# Fitting a nanobody to the helices and strands of an ArsR regulator

This site on an ArsR family transcriptional regulator mixes two kinds of chemistry. Leucine, valine and alanine offer nonpolar surface across helices and neighboring strands, while arginines, a glutamate and other polar groups lie among them. A binder has to cover the first kind while accommodating the second. Here the binder is a nanobody of 116 residues.

Target sequence: MDTTTFSALSEPTRLRIVELLLDGSLTVGDIADRLHIRQPQASKHLRTLLESGLVEVQAAANRRHYKLRPEPLQAMDAWLDDYRKMWEGRYDKLDDYLQQLKEREHQQNDNLGGMSSGEQNDV

Starting nanobody: QVQLQESGGGLVQPGGSLRLSCAASGDTDNIALLGWYRQSPGKQRELVATIASNGRTNHVYSVKGRFTISRENAKNAWYLQMNSLKPEDTGVYYCHADLWDLSDSWGQGTQVTVSS

The predicted pose of the binder on its target:
């Protein structure tokens, strides 16, 4: 898992830029306008996002458009999913252990009651 | 500021190849996106291919598989390798640099003619 993605997203403005791009591509002017920041500020953040691999840039309609690349976010999702499965496995092991304890207590009670009942009833 | 100089254009027969070069000088470390554009007779200038500062490339559908944009880091030079050329590829090809400081530059253009 590449920590570059987390580092790039740790800055609040860059996180807001990524959120804006979820719906499609935007120009630096669009991003600056929506975030109420100056275009040179937006451009610096977009450079960091591009260098991290989170965005790509392309020319369209005589303007520069920035778009999210899904791959780094997909890698982050996969990493979180692996962590969740590991944590869920710990709960499953604990639950199995607790069921074993309950079954041992139930068997011990049945054996004491059955032993008493069995002694009275047979042999 | 970035200054761009194209070269490598010329006359070629259909199916042939050309390699265009774009030599850059000035503030070249701050190029965010370098592109090749072309203007065919009677048409508006259109994008052909781009290469971003991180090396990622994009090509328009009409040239995909035939044209390849690339960068030579040691020479501040960018190339457009054009293979399997068609008459429709005829036009003036321009190099364009867009910088992170929001300035940009165009080259002067180089003529590519694909004709029998």
């Amino acid at each position: 898992m590449d920590t570059t993605t987390f580092s790039a997203l740790s800055e609040p403005t860059r996180l807001r830029i990524v959120e804006l791009l979820l719906d499609g591509s935007l120009t630096v002017g669009d991003i600056a306008d929506r975030l109420h920041i100056r275009q040179p500020q937006a451009s610096k953040h977009l450079r960091t996002l591009l260098e991290s691999g989170l965005v790509e840039v392309q020319a369209a309609a005589n303007r520069r458009h920035y778009k999210l690349r899904p791959e780094p976010l997909q890698a982050m999702d996969a990493w979180l999913d692996d962590y969740r499965k590991m944590w869920e496995g710990r709960y499953d092991k604990l639950d199995d252990y607790l069921q074993q304890l309950k079954e041992r207590e139930h068997q011990q009670n049945d054996n004491l009651g059955g032993m008493s009942s069995g002694e009275q009833n047979d042999v | 500021q970035v200054q761009l100089q194209e070269s490598g254009g010329g006359l070629v027969q259909p199916g042939g190849s050309l390699r265009l070069s774009c030599a850059a000088s000035g503030d070249t470390d701050n190029i965010a996106l370098l592109g090749w554009y072309r203007q065919s007779p009677g048409k508006q200038r259109e994008l052909v291919a781009t290469i971003a500062s991180n090396g990622r490339t994009n090509h328009v559908y009409s040239v995909k598989g035939r044209f390849t944009i690339s960068r030579e880091n040691a020479k501040n030079a960018w190339y457009l390798q054009m293979n399997s050329l068609k008459p429709e590829d005829t036009g003036v090809y321009y190099c364009h640099a867009d910088l992170w400081d929001l300035s940009d530059s165009w080259g002067q253009g180089t003529q590519v003619t694909v004709s029998s």

All structures and outcomes here are computed, with changes in binding judged from predicted interfaces and never measured at the bench. Residues are numbered sequentially along each chain, not by an antibody scheme. Each design mutates the working design, the highest ranked up to that point, and is compared with it.

## The strand face and the helix edge

Design 1 makes A32Y in CDR1, where the alanine only grazes the target's V57. It ranks far worse, and the starting sequence stays in place. The variant has no reliable predicted pose. Most likely a tyrosine ring needs more room than this position offers.

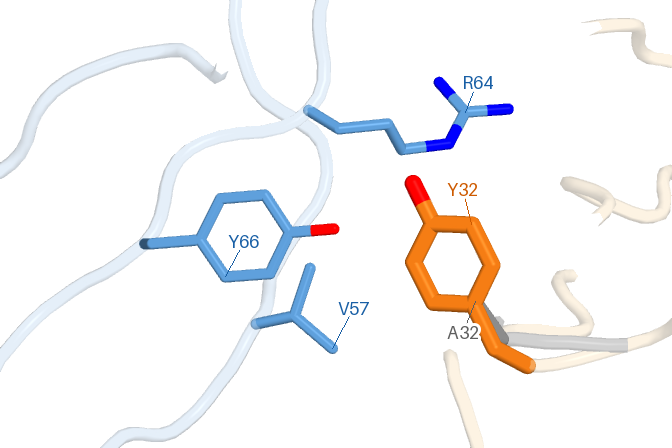
A32Y laid onto the earlier pose near target V57, R64 and Y66, with the old side chain gray, the new one orange and target residues blue. The close-ups each come from a single predicted structure, whose polar contacts are dashed; the text counts only contacts that most of the models share.

Design 2 combines L33Q in CDR1 with R56Q in CDR2. The leucine lies against target V57, Q58, A59 and R64. The arginine forms a salt bridge with target E56 but also presses against the like-charged R69. The pair ranks higher and becomes the working design.

Q33 touches only R64, while Q56 rests on target E56 and V57 and hydrogen-bonds to the V57 backbone. Binder N58 replaces framework L47 against target A59, and binder N54 loses its hydrogen bond to the target's L50 backbone. Relief of charge repulsion is a plausible benefit, but this comparison cannot separate the mutations.

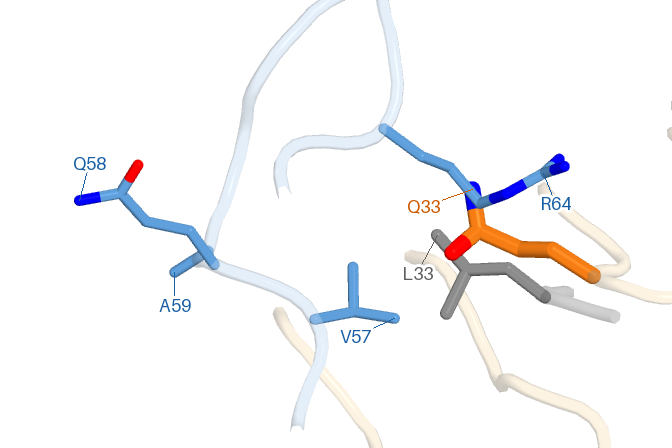
L33Q beside target V57, Q58, A59 and R64.

Design 3 introduces L102A in CDR3, where leucine covers the target's Q39, P40 and S43. The predicted effect is strongly negative, and L102 stays. No dependable pose emerges, perhaps because a methyl group cannot reach across this helical surface.

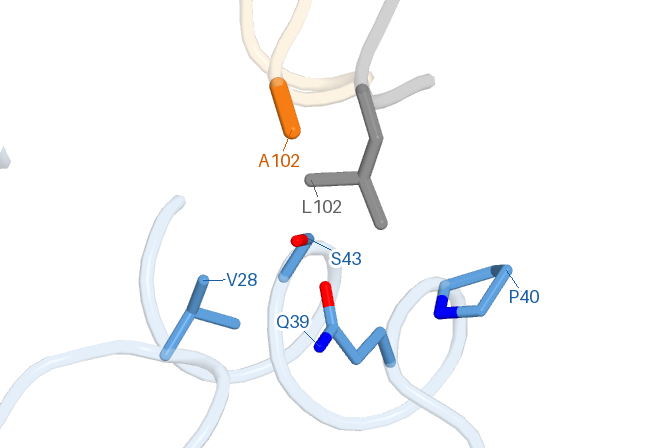
L102A with target V28, Q39, P40 and S43.

Design 4 makes Q56M, replacing the glutamine that touches target E56 and V57 and bonds to the V57 backbone. It ranks lower and is dropped. Methionine lies against E56 and R69, and binder A52 picks up contact with V57. The backbone hydrogen bond is gone, and a nonpolar chain probably suits these charged neighbors less well than an amide.

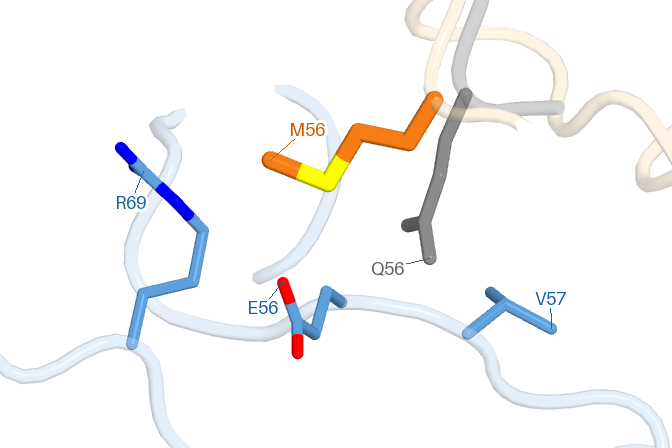
Q56M among target E56, V57 and R69.

Design 5 applies Q33L, returning leucine to a position where glutamine touches only target R64. This ranks better and takes over as the working design. L33 spreads across V57, A59 and R64, a largely nonpolar surface that likely favors a hydrocarbon side chain. Binder N54 regains its bond to the L50 backbone, binder N58 moves from target A59 to hydrogen-bond with Q58, and binder Q56 loses its hold on V57.

Only R56Q now differs from the start, so that mutation is an improvement on its own, even without the V57 backbone bond.

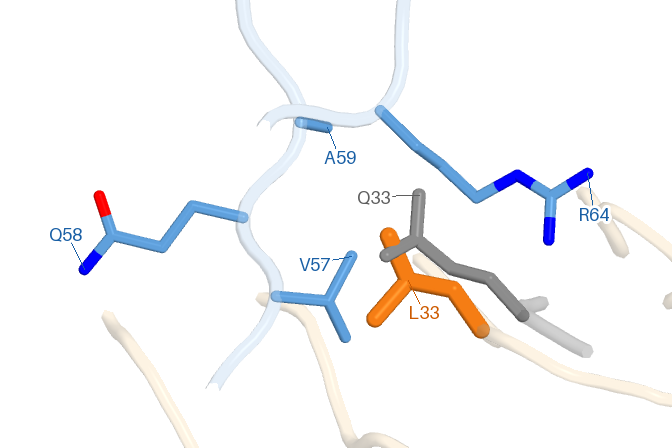
Q33L against target V57, Q58, A59 and R64.

Design 6 tries Q56H, with the glutamine now resting on target E56 alone. The ranking falls sharply, so Q56 is kept. Histidine sits against R69 instead, and binder L102 loses a contact with target V28. Arginine, methionine and histidine all touch R69 and all rank below glutamine, which suggests that leaning on this residue is unfavorable.

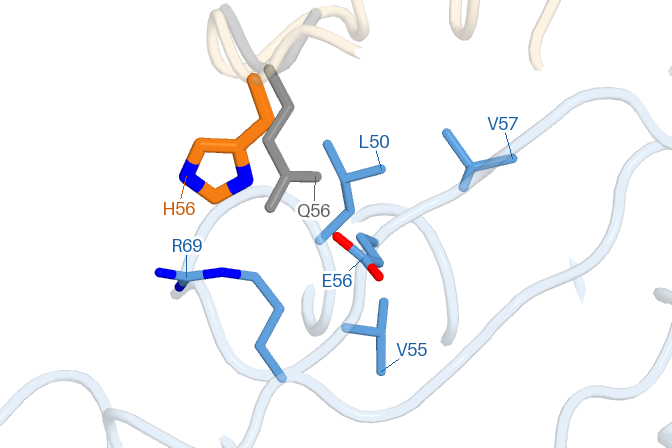
Q56H near target L50, V55, E56, V57 and R69.

In design 7, L102T replaces a leucine that spans target V28, Q39, P40 and S43. It ranks much lower and is discarded. Threonine makes only glancing contact with V28, Q39 and R64. Taken with the alanine result, this points to a need for a longer nonpolar side chain.

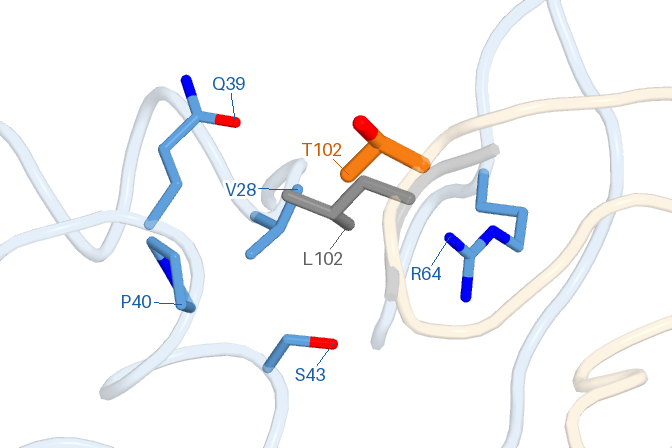
L102T with target V28, Q39, P40, S43 and R64.

## Around the target's R64 and the central hydrophobic patch

Design 8 makes D98S in CDR3, where aspartate lies against target R64 and forms a salt bridge with it. The ranking is essentially unchanged, and the working design keeps D98. Serine still touches R64 and hydrogen-bonds to it. The charge pair apparently adds little beyond what a neutral hydroxyl supplies.

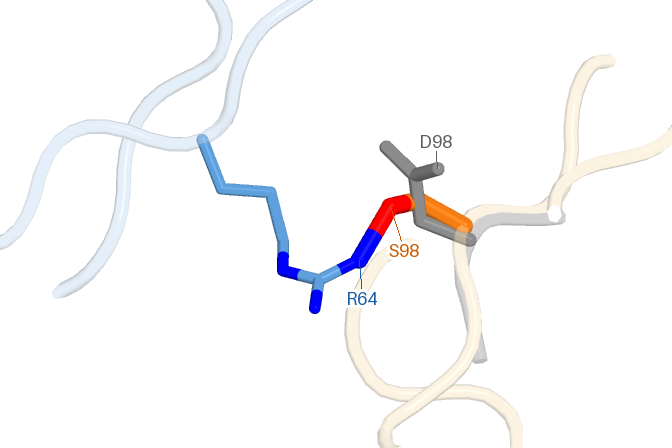
D98S next to target R64.

Design 9 brings A52N into CDR2, at an alanine that just brushes target L50 and V57. The predicted effect is heavily negative, so alanine remains. The variant cannot be placed with confidence. A larger, polar amide may be hard to fit beside these hydrophobic residues.

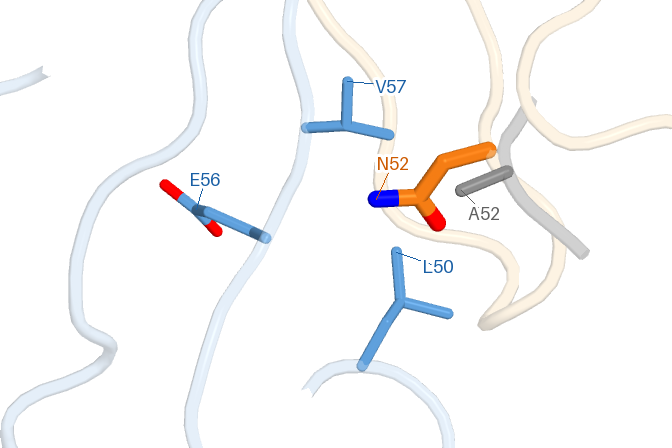
A52N near target L50, E56 and V57.

Design 10 tests W100Y in CDR3. The tryptophan nestles against target L46, R47, L50 and Y66, and its backbone hydrogen-bonds to S43. Tyrosine ranks far lower and is not carried forward. With no trustworthy pose, the reason is an inference: a smaller ring with a hydroxyl probably cannot fill the space that the broad indole occupies.

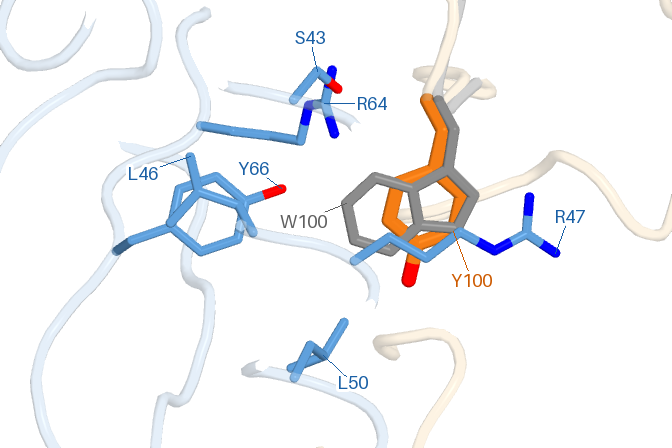
W100Y among target S43, L46, R47, L50, R64 and Y66.

Design 11 pairs A32D in CDR1 with L99S in CDR3. The alanine lightly contacts target L50 and R64, and the leucine hydrogen-bonds to R64 through its backbone. Together they rank much worse, and neither is kept.

D32 gains a salt bridge with R64 and a hydrogen bond to target Y66, S99 retains the backbone bond, and binder L102 slips off V28. The cost could come from confining a charge or from losing the leucine, and neither mutation can be blamed alone. New polar contacts evidently do not guarantee a better prediction.

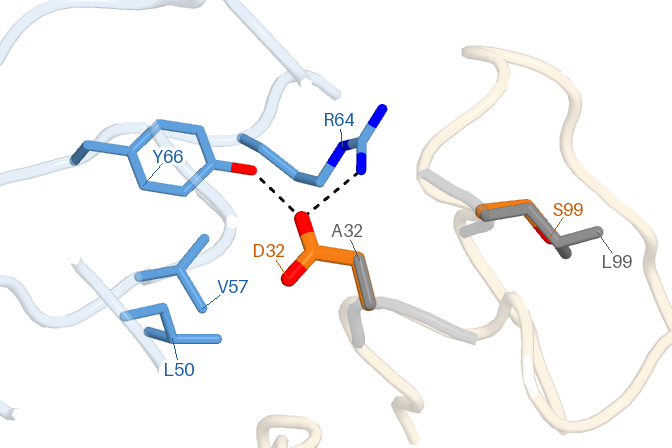
A32D and L99S with target L50, V57, R64 and Y66.

Design 12 makes N58Y in CDR2, where asparagine touches and hydrogen-bonds to the target's Q58. It ranks worse, leaving N58 in place. Tyrosine keeps the contact without the hydrogen bond, so a compact amide may be the better match for this polar neighbor.

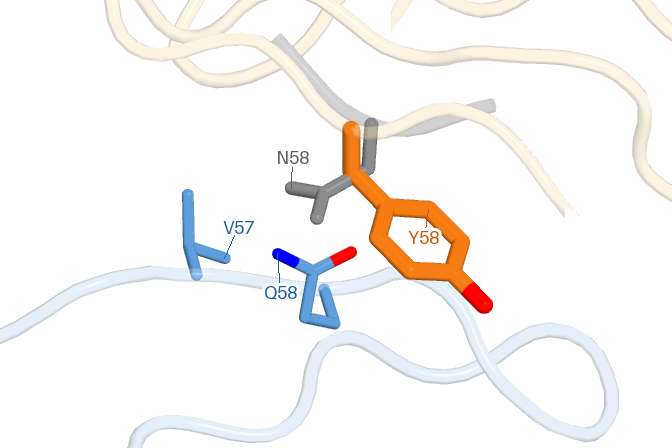
N58Y beside target V57 and Q58.

Design 13 is A32T, at the alanine that skims target L50 and R64. The predicted effect is strongly negative and the mutation is set aside. No convincing pose is found. Every larger residue tried here fares badly, albeit aspartate in company with another mutation, which suggests a space too tight even for threonine.

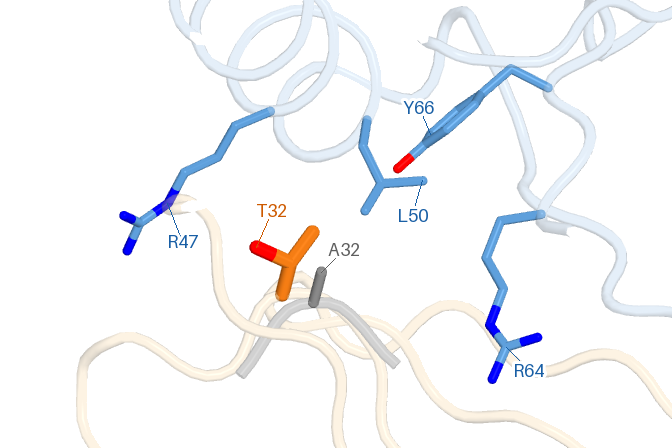
A32T near target R47, L50, R64 and Y66.

## The target's R47–L50 helix and the CDR3 contacts

Design 14 introduces D29V in CDR1, where the aspartate's backbone hydrogen-bonds to target R47. It ranks about level, and D29 is retained. Valine makes the same bond, as expected of a contact that does not use the side chain.

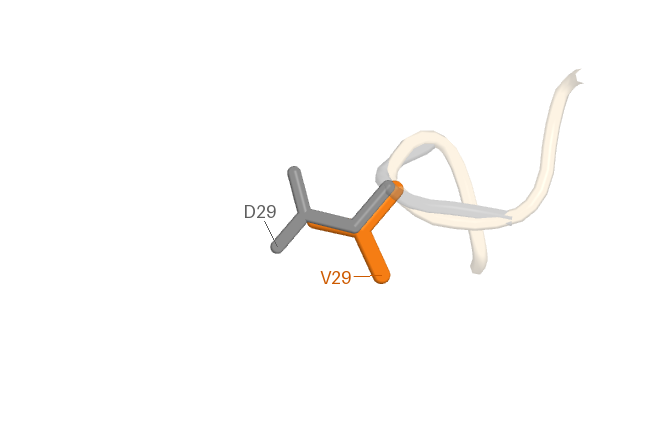
D29V, with no target residue close enough to be drawn.

Design 15 makes N54W in CDR2. The asparagine lies against target L50 and hydrogen-bonds to its backbone. The variant ranks far worse and is dropped. Its pose is uncertain, but an indole probably crowds a spot where the small amide fits closely.

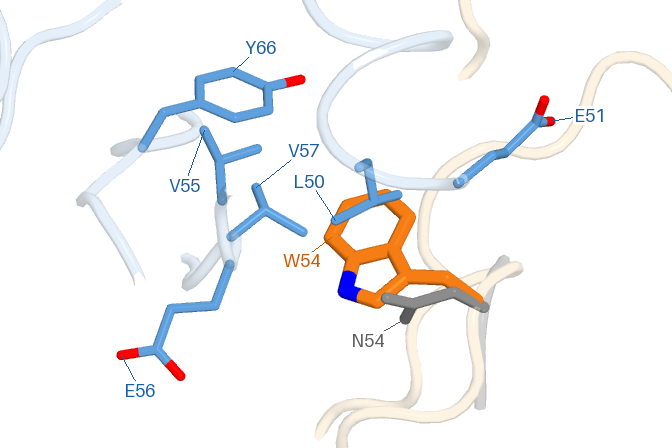
N54W laid onto the earlier pose near target L50, E51, V55, E56, V57 and Y66.

Design 16 joins N30W in CDR1 with N54F in CDR2. N30 hydrogen-bonds to target R47, and N54 touches L50 and bonds to its backbone. This combination ranks much lower, so both asparagines stay. There is no reliable pose to inspect. Each mutation trades an amide for a bulky ring, and either could be responsible.

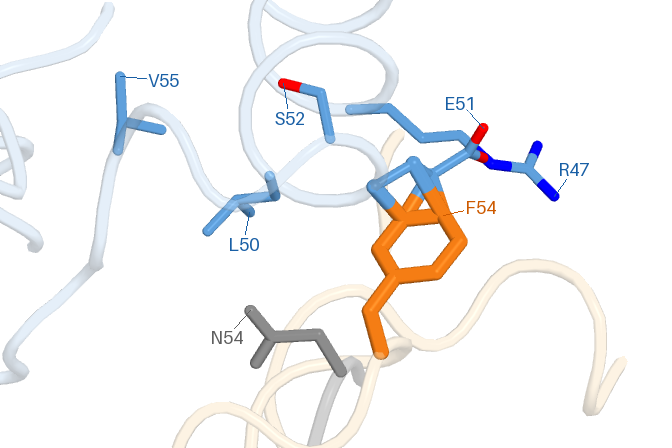
N54F with target R47, L50, E51, S52 and V55.

Design 17 applies L99F to the CDR3 leucine whose backbone bonds to target R64. The predicted effect is neutral, and the working design keeps leucine. Phenylalanine preserves that bond, although the hydrogen bonds from binder N30 to target R47 and binder N58 to target Q58 disappear. The side chain seems to matter little to the interface, at least between these two hydrophobic residues.

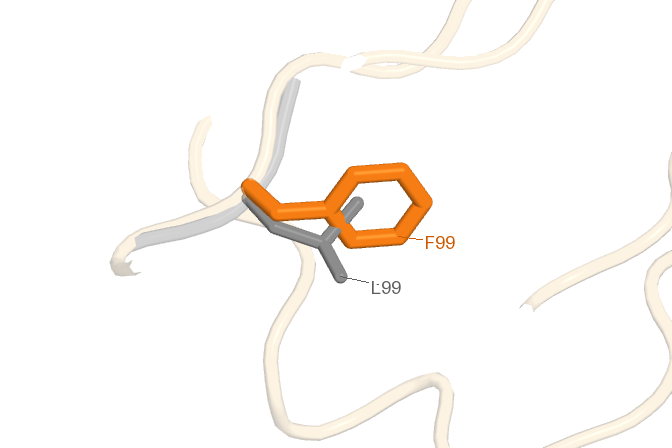
L99F, with no target residue near enough to be drawn.

Design 18 makes N54Y, again at the asparagine that contacts target L50 and its backbone. It ranks far lower and is not adopted. As with the other aromatics here, no credible pose appears. A hydroxyl does not rescue the ring, which is consistent with bulk being the problem.

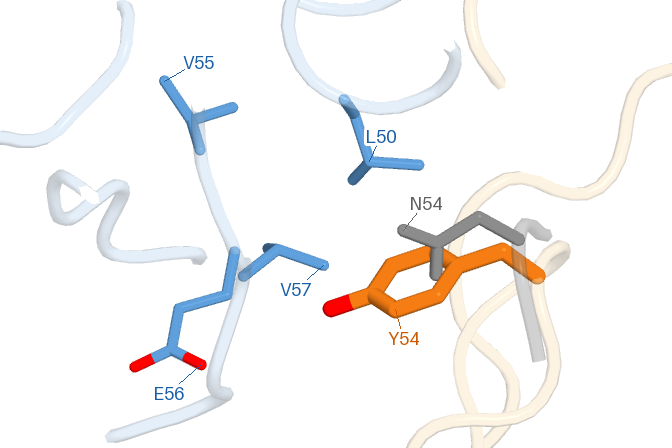
N54Y near target L50, V55, E56 and V57.

Design 19 introduces D98G, removing the side chain that rests on target R64 and forms a salt bridge with it. It ranks higher and becomes the working design. Glycine has only faint contact with R64, and binder N58 no longer engages target Q58. The contacts do not explain the gain. Since serine makes no difference, removing the charge seems insufficient, and glycine's extra room or backbone freedom may help CDR3 settle.

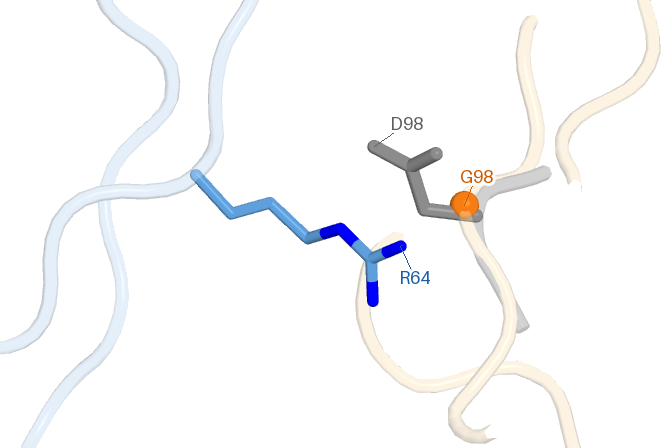
D98G beside target R64.

## The assembled interface

Design 19 is the best overall, carrying R56Q and D98G. It ranks far better than the start, and its interface is predicted with confidence.

Final nanobody: QVQLQESGGGLVQPGGSLRLSCAASGDTDNIALLGWYRQSPGKQRELVATIASNGQTNHVYSVKGRFTISRENAKNAWYLQMNSLKPEDTGVYYCHAGLWDLSDSWGQGTQVTVSS

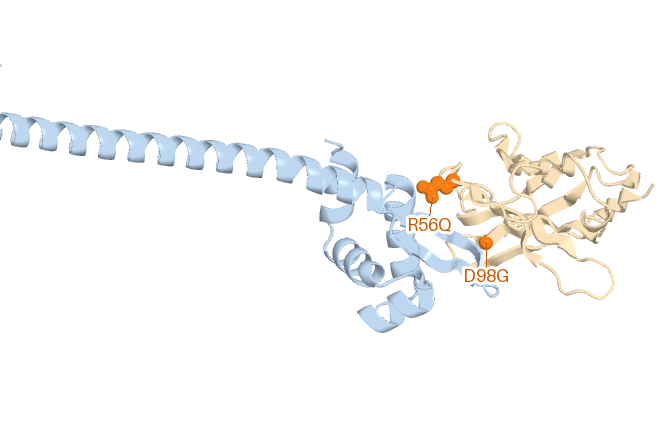
The whole final complex, with the target pale blue, the binder pale orange and side chains that differ from the start as orange spheres.

## What the predictions favor

The predictions favor a hydrophobic core supplied by the binder's W100, L102 and L33. Position 100 wants tryptophan's broad ring against target L46, R47, L50 and Y66. Position 102 wants leucine's reach over V28, Q39 and S43, and position 33 prefers leucine to glutamine over V57, A59 and R64. Framework L47 adds contact with target A59.

Around this core, binder N54 fits against target L50 and its backbone, and binder N30 hydrogen-bonds to R47. Binder positions 29 and 99 reach R47 and R64 through their backbones and tolerate valine and phenylalanine, respectively. Glutamine is the preferred residue tried at binder position 56, and glycine at 98, although each gives up a salt bridge.

The changes to avoid in the binder are enlarging A32 or A52, placing aromatics at 54, putting tyrosine at 58, and shrinking W100 or L102. Side chains at 56 that lean on the target's R69 are also disfavored. Overall, the modelled site rewards close nonpolar fit and small residues in tight places more than charge pairing.